Reading an antibody interface on an acyl carrier protein

A serine at the start of a helix is the landmark of this site on an acyl carrier protein from Microbispora, with a loop on one side and exposed hydrophobic side chains on the other. The binder is an antibody Fv. All structures are computed, and every verdict on binding is a prediction of interface quality that no experiment has checked.

Target sequence: MDVDALVERINDFIGRHAGHAPESIDTDIFEQGYVSSIFSVNILTWVEKTFGLEVLSEDLRIDNFRTVRSIADFIERKQAASATQ

Starting Fv: VH: QVQLVQSGAEVKKPGSSVKVSCKASGGTFSKMIISWVRQAPGQGLEWMGGILIIKDFQNYAQKFQGRVTITADESTSTAYMELSSLRSEDTAVYYCARLWYNDDEDSFNDPSFLDIWGQGTTVTVSS VL: QSALTQPASVSASPGQSITISCTGTSSHLGGNNYVSWYQQHPGKAPKLLIFDYTKRASGVSHRFSGSKSGNTASLTISGLQAEDEADYYCASSGFLFPQVFGTGTKVTVL

The two are predicted to dock like this:
Amino acid sequence: MDVDALVERINDFIGRHAGHAPESIDTDIFEQGYVSSIFSVNILTWVEKTFGLEVLSEDLRIDNFRTVRSIADFIERKQAASATQ
Amino acid sequence: QVQLVQSGAEVKKPGSSVKVSCKASGGTFSKMIISWVRQAPGQGLEWMGGILIIKDFQNYAQKFQGRVTITADESTSTAYMELSSLRSEDTAVYYCARLWYNDDEDSFNDPSFLDIWGQGTTVTVSS
Amino acid sequence: QSALTQPASVSASPGQSITISCTGTSSHLGGNNYVSWYQQHPGKAPKLLIFDYTKRASGVSHRFSGSKSGNTASLTISGLQAEDEADYYCASSGFLFPQVFGTGTKVTVL
């Protein structure tokens, strides 16, 4: 799945749970207050269930979750790694 | 009703390790986040680390990286915190506490808070 | 390192009101990073008073109220009573589940 399609799905997910979508895909969703910091647990759970991915302890870095773009890039990297097995 | 009961007080020598237990009763242990918070005599509260039990994900405060290990045993509903290479400044009361959060994938973005605390475990490090 | 600053102590007479400030950066108190407040009596574990800025935990007196403005959260105790003499801590969450505690405020009832 390309980054643009992932961005749309992630933006919809955040918008449903935060009450409105971030103003841009580069908006820091934690620092700008769209979601609380604990919502990162909900994001990781959603990513695993929706995309059939395994999020490992080493993946739990704020840079992977800080923006809609970074979440999309993270998913794409994890999907690419799975496909090469 | 959830309760957290901790192991008893410990006296340790510098350079040794301590392992404190935190047994949960009530609730669904596997869905809990258990945090560990310490308080040196006359000092404030200091977060050390925590565990999201169902994913076995630990997150540690940078100050304790490399010295703290947090684990959980689902079969006994018990979380553990082990602090190694003890120094006199590690003398403190150690608390476990549940961090409540909403794990419902269809809910609004809800806050989190430490709603249930263990009674505390005094660890004294002296020569 | 804690980034939430509280006054070290506040005192007042019974029946008066006090307000305890909790000041941080936007990364700790900005947006939807919610503040909780804890009361701790000597020798006891902390107890949750306020969550989600303003919501009282079960069994907490209506004399306790919380608010937020910018990078400052506040706890107000109205009708101060002797049993309110305790330490008070604010806290907020970091990414995933870290907790950042305030420096703590000792409340003395004169």

H: and L: mark heavy and light chain residues, numbered sequentially along each chain. Residues without a prefix, such as that serine, S37, belong to the target. Each mutant is built on the current lead and compared with it.

1. H:D56→N changes a CDR-H2 aspartate that only grazes S57. The mutant is expected to be a stronger binder and becomes the current lead. The asparagine makes no lasting contact with the target, so the contacts don't explain the gain.

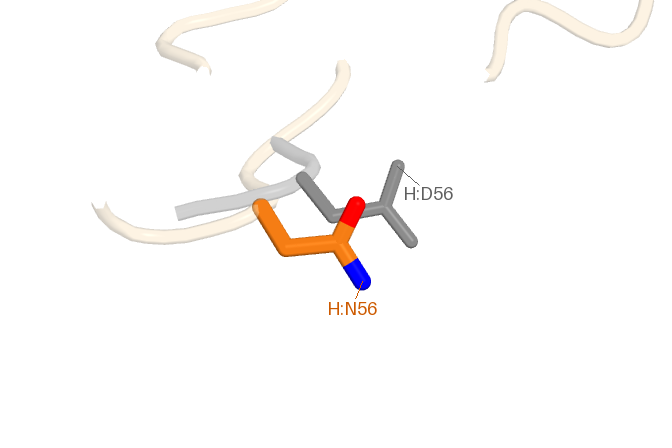
H:D56→N, with no target residue near enough to draw; close-ups show old side chains in gray, new ones in orange and target residues in blue. Each close-up shows one of several predicted models, with close polar atoms joined by dashes; the text counts only contacts that most of the models share.

2. H:F57→Y, H:Y101→S and L:N32→A come together. H:F57 in CDR-H2 rests on L44, V55 and L60, and H:Y101 in CDR-H3 covers I38 and V41. L:N32 in CDR-L1 lies along G33, V35 and S36, hydrogen bonding to the G33 backbone. The prediction is a weaker binder. The tyrosine adds hydrogen bonds to E48 and the V55 backbone, but serine and alanine largely lose touch, and the H:E105 salt bridge to K49 disappears. Those losses probably outweigh the additions, though no single substitution can be blamed.

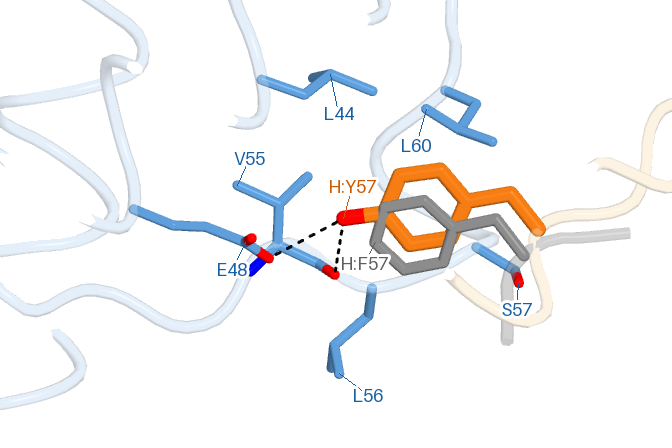
H:F57→Y with L44, E48, V55, S57 and L60.

3. Next are H:F108→W, L:G31→L and L:F95→Y. H:F108 in CDR-H3 brushes R16 and H17, L:G31 in CDR-L1 brushes G33, and L:F95 in CDR-L3 sits against F30, S40, R61, I62 and F65. This combination is expected to bind more weakly. Tryptophan spreads over F13, R16, H17 and F39, and leucine meets G33, but tyrosine gives up R61 and F65. Its hydroxyl may suit that greasy patch poorly, though the effect isn't isolated.

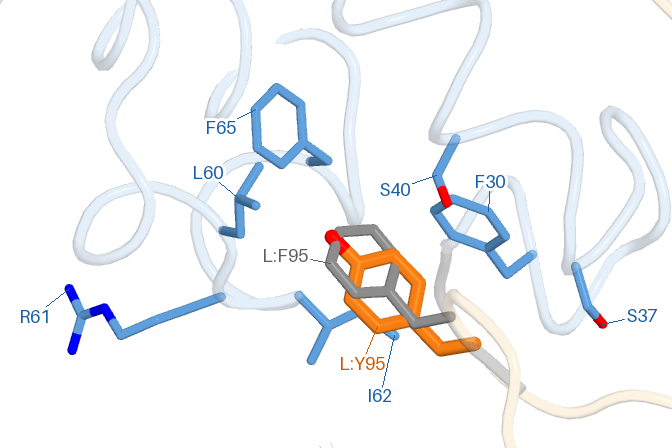
L:F95→Y with F30, S40, R61, I62 and F65.

4. H:D110→Q replaces a CDR-H3 residue in marginal contact with S36 and I38. A weaker binder is expected. The glutamine's backbone bonds to S36, but H:N102, H:S107 and H:N109 lose hydrogen bonds to N42, H17 and S36, respectively. That suggests a shift in the loop.

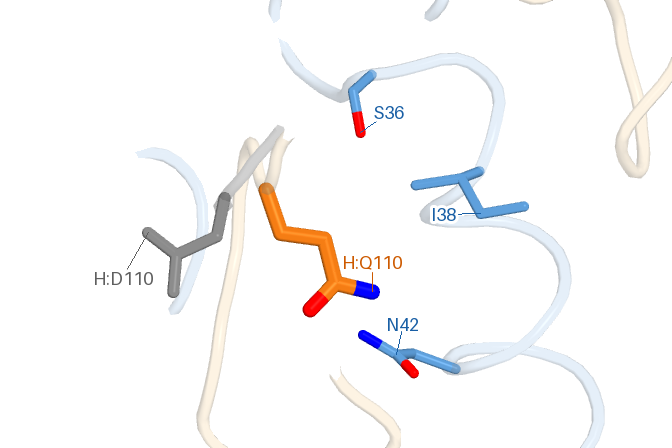
H:D110→Q with S36, I38 and N42.

5. H:E105→P alters the CDR-H3 glutamate that lies against K49 and forms a salt bridge with it. The mutant is expected to be a weaker binder. Proline only skims H17. Losing the charge pair is the likely cost, and the ring may also constrain the backbone.

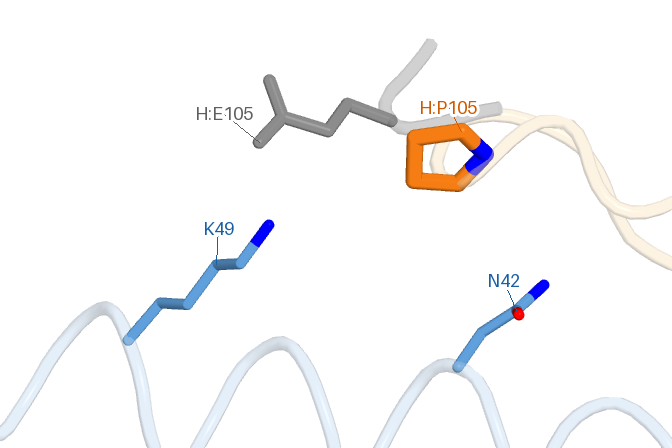
H:E105→P with N42 and K49.

6. L:G94→M adds a side chain in CDR-L3, where glycine just reaches S37. Predicted binding is weaker. Methionine touches S37 no more than glycine does, and H:N109 loses a hydrogen bond to S36. The extra bulk seems to buy nothing.

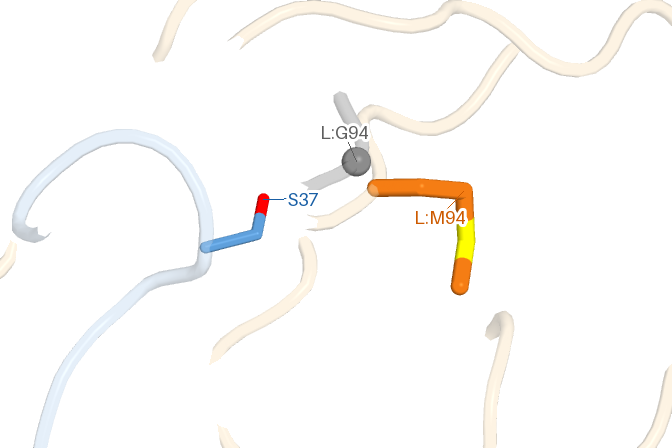
L:G94→M beside S37.

7. L:N32→R tests by itself the asparagine that bonds to the G33 backbone and lines the target's loop. It is expected to give a weaker binder. Arginine still lies along G33, V35 and S36, but the hydrogen bond is gone, as is the one from L:N33 to the S37 backbone. A short amide probably fits this backbone better.

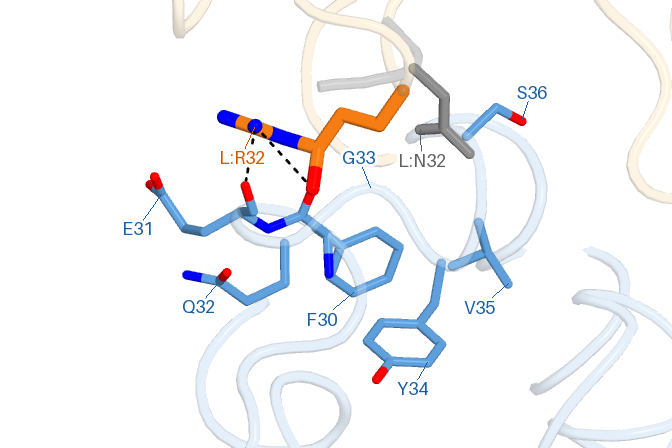
L:N32→R with G33, V35, S36 and their neighbors.

8. L:N32→L swaps the same asparagine for a nonpolar residue of similar size. Here too, the expectation is a weaker binder. Leucine keeps G33 and V35 but drops S36 and the hydrogen bond. Alanine, arginine and leucine all lack that bond, which points to polar fit mattering more than size.

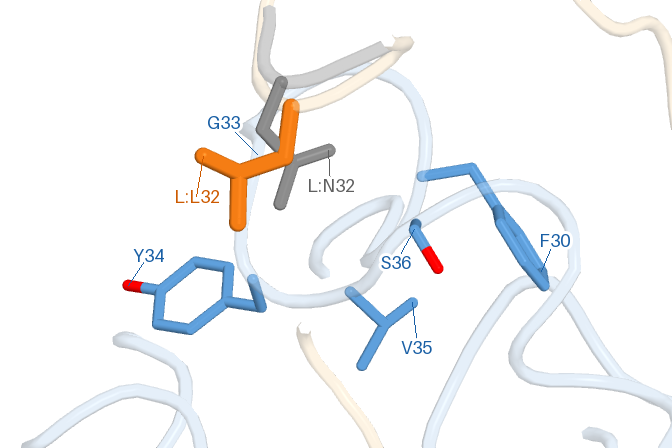
L:N32→L with G33, V35 and S36.

9. H:L52→H changes the CDR-H2 leucine resting on V41. This mutant is expected to be a weaker binder, and the model cannot place it reliably. With no contacts to read, I can only infer that a polar ring is a poor partner for valine.

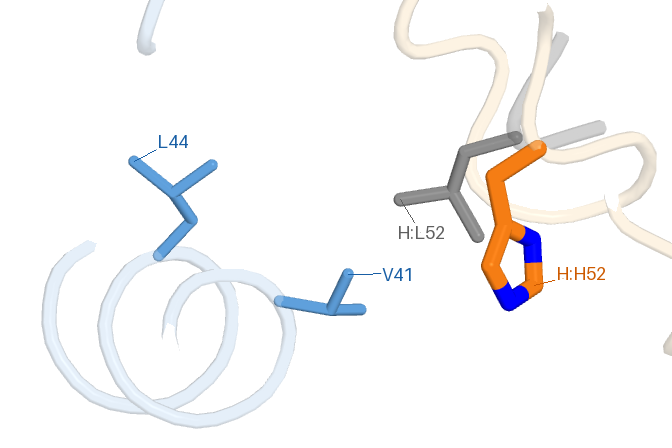
H:L52→H with V41 and L44.

10. H:M32→F, L:F95→V and L:L96→Y are combined. H:M32 in CDR-H1 has no regular target contact, while L:F95 covers the patch around F30, I62 and F65. Its CDR-L3 neighbor L:L96 touches S40 and L60, with a backbone hydrogen bond to S40. A much weaker binder is expected. No trustworthy complex emerges. Shrinking one hydrophobic anchor while adding a hydroxyl to the other could be responsible, but H:M32→F can't be excluded.

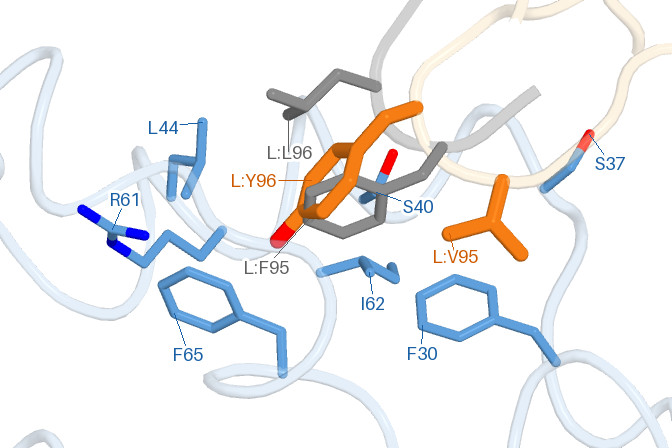
L:L96→Y and L:F95→V with F30, S40, L44, I62 and F65.

11. H:D103→K, L:F95→I and L:L96→F change a CDR-H3 aspartate with no persistent contact and the same CDR-L3 pair, which spans F30, S40, L60, R61, I62 and F65. The result is expected to be a stronger binder, and all three substitutions enter the current lead. Isoleucine holds F30 and I62, while the new phenylalanine keeps S40 and L60 and takes over R61, I62 and F65. Lysine only grazes N42. Moving the ring along by one position plausibly fills the patch better, but the credit belongs to the set.

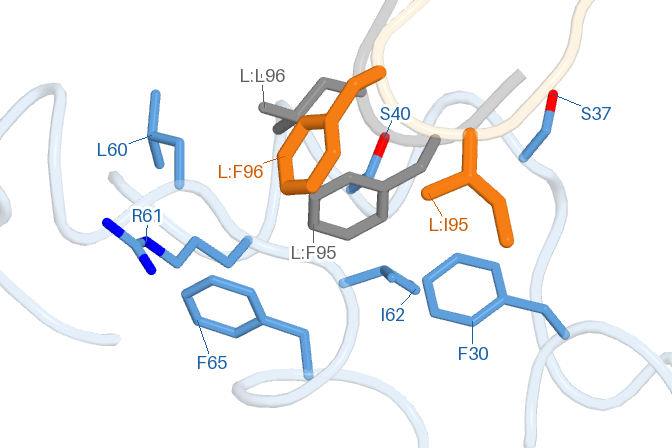
L:L96→F and L:F95→I with F30, S40, L60, R61, I62 and F65.

12. H:E105→W, H:N109→F and H:S112→V all fall in CDR-H3. The original residues pair with K49, bond to the S36 backbone and touch I38, respectively. Together they are expected to make a weaker binder. Tryptophan lies across T45, W46 and K49, phenylalanine meets H17, and valine stays on I38. The added nonpolar contact apparently doesn't repay the lost salt bridge and hydrogen bond, though the individual effects are unresolved.

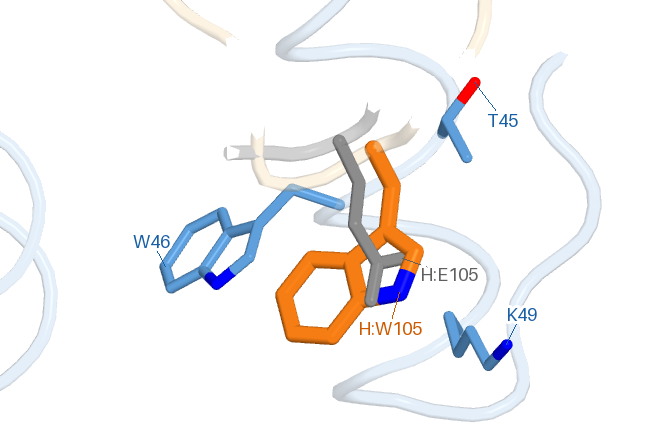
H:E105→W with T45, W46 and K49.

13. H:S112→F enlarges the serine next to I38. The mutant comes out as a weaker predicted binder. The ring reaches S37, I38 and V41, but H:I33 in CDR-H1 loses V41 and H:F108 loses N42. It may gain its contacts by crowding others out.

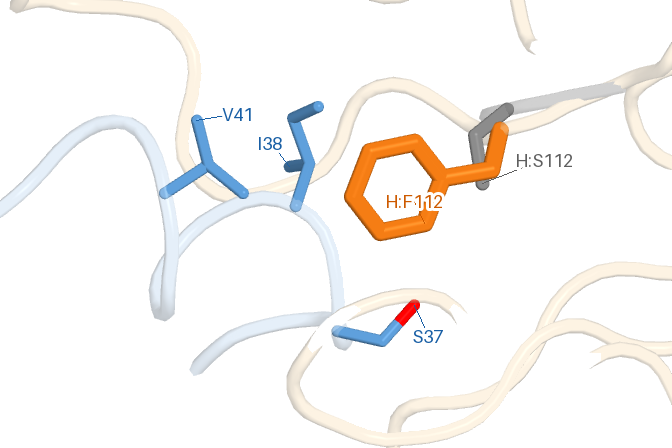
H:S112→F with S37, I38 and V41.

14. H:I33→V, H:F108→D and L:F96→Y arrive as a set. H:I33 touches V41, and H:F108 now lies against F13, H17, F39 and N42, with backbone bonding to S36. L:F96 occupies the patch around L60, I62 and F65. This is expected to be a far weaker binder, with no dependable placement. A charge and a hydroxyl on hydrophobic surfaces are both suspects. Tyrosine at L:96 also features in mutant 10, but never alone.

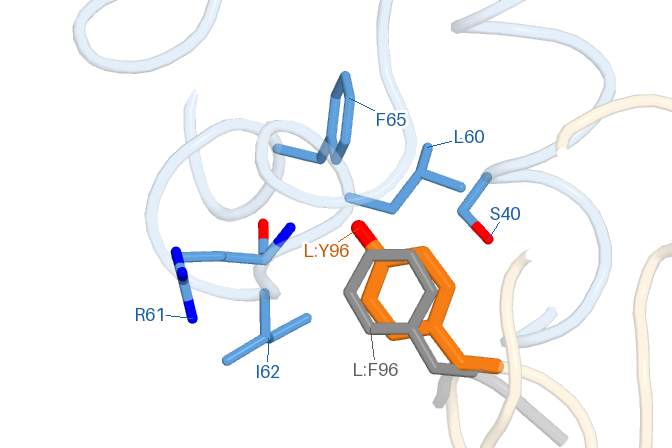
L:F96→Y with S40, L60, R61, I62 and F65.

15. L:I95→R replaces the isoleucine against F30 and I62. Again a much weaker binder is expected, and the model finds no convincing arrangement. This substitution stands alone, so it is good evidence that a long, charged side chain is a poor match for that nonpolar pair.

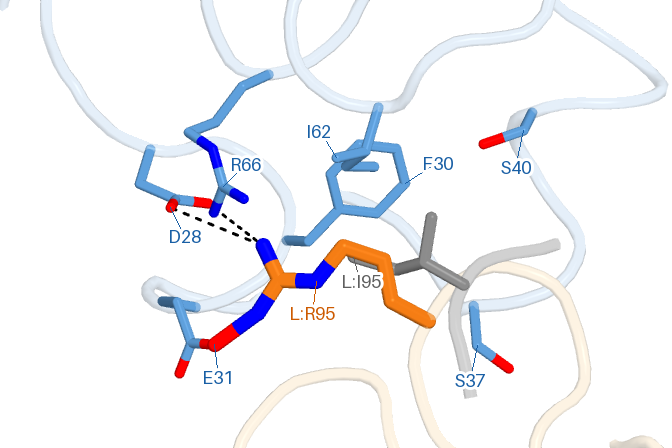
L:I95→R with F30, I62 and surrounding residues.

16. H:S112→E returns to the serine beside I38. The mutant is expected to be a far weaker binder. Glutamate hydrogen bonds to S37 and the I38 backbone, yet H:I33 and H:Y101 both lose V41, and H:N102 loses its bond to N42. As with phenylalanine, a larger residue seems to displace its neighbors, and partly burying a charge may add to the cost.

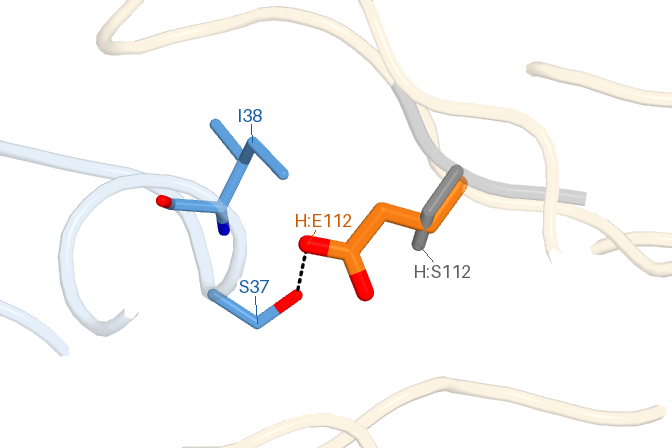
H:S112→E with S37 and I38.

17. L:G31→P changes the CDR-L1 glycine that skims G33. It is expected to be about an equal binder, and the current lead stays. Proline makes no sustained contact, consistent with a peripheral position.

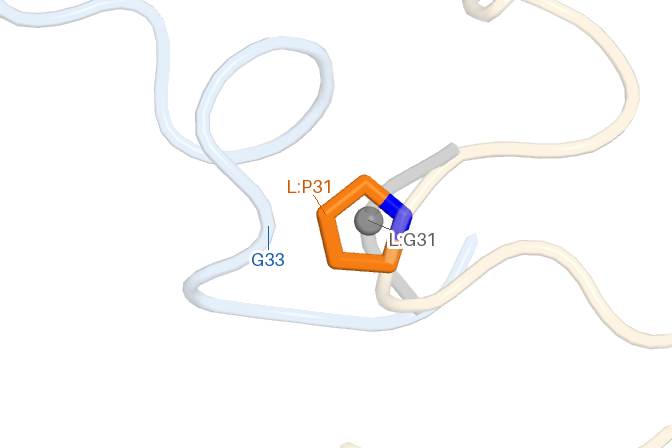
L:G31→P near G33.

18. H:F108→V shrinks the residue lying against F13, H17, F39 and N42 and bonding to S36. This mutant is expected to be a much stronger binder and becomes the current lead. Valine keeps F13, H17, F39 and the backbone pairing with S36, gives up N42, and adds A18 and V35. A compact branched side chain probably settles into this hollow better than a ring. That would also fit the tryptophan and aspartate results, though neither is isolated.

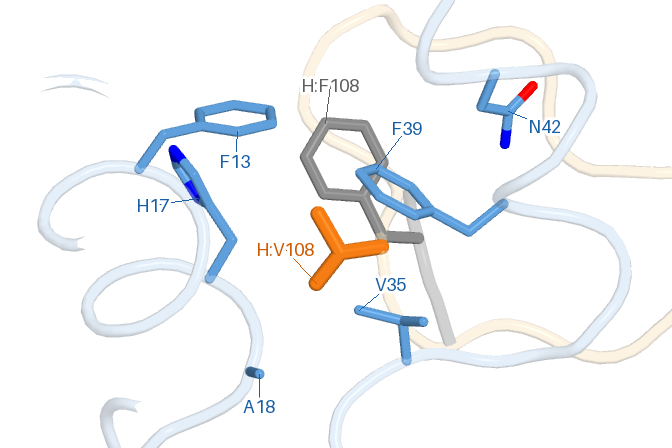
H:F108→V with F13, H17, A18, V35, F39 and N42.

Mutant 18 is the best design overall, carrying H:D56→N, H:D103→K, H:F108→V, L:F95→I and L:L96→F. Its interface is modelled with confidence, and it is expected to be a far stronger binder than the starting Fv.

Final Fv: VH: QVQLVQSGAEVKKPGSSVKVSCKASGGTFSKMIISWVRQAPGQGLEWMGGILIIKNFQNYAQKFQGRVTITADESTSTAYMELSSLRSEDTAVYYCARLWYNKDEDSVNDPSFLDIWGQGTTVTVSS VL: QSALTQPASVSASPGQSITISCTGTSSHLGGNNYVSWYQQHPGKAPKLLIFDYTKRASGVSHRFSGSKSGNTASLTISGLQAEDEADYYCASSGIFFPQVFGTGTKVTVL

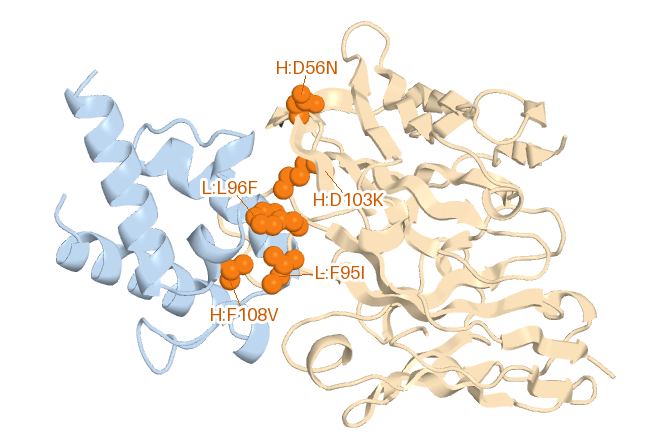
The final complex, with the target in pale blue, the binder in pale orange and side chains that differ from the start as orange spheres.

For this target, the predictions favor well-fitted hydrophobic side chains in three places. The hollow formed by F13, H17, A18, V35 and F39 prefers a compact valine at H:108. The patch around F30, L60, I62 and F65 suits isoleucine at L:95 with phenylalanine at L:96. The helix face at I38 and V41 is covered by H:I33, H:L52 and H:Y101, with a small serine at H:112.

Around these, the predictions favor keeping H:E105 opposite K49, asparagine at L:32 along the G33 loop, and the backbone hydrogen bonds to S36, S37, S40 and N42. H:K55 also pairs with E48, though no mutant tests it. They disfavor charged or polar groups on the hydrophobic anchors, and extra bulk at H:112 or L:94. Several mutants gain contacts yet are predicted to bind more weakly, so check what a substitution costs its neighbors as well as what it touches.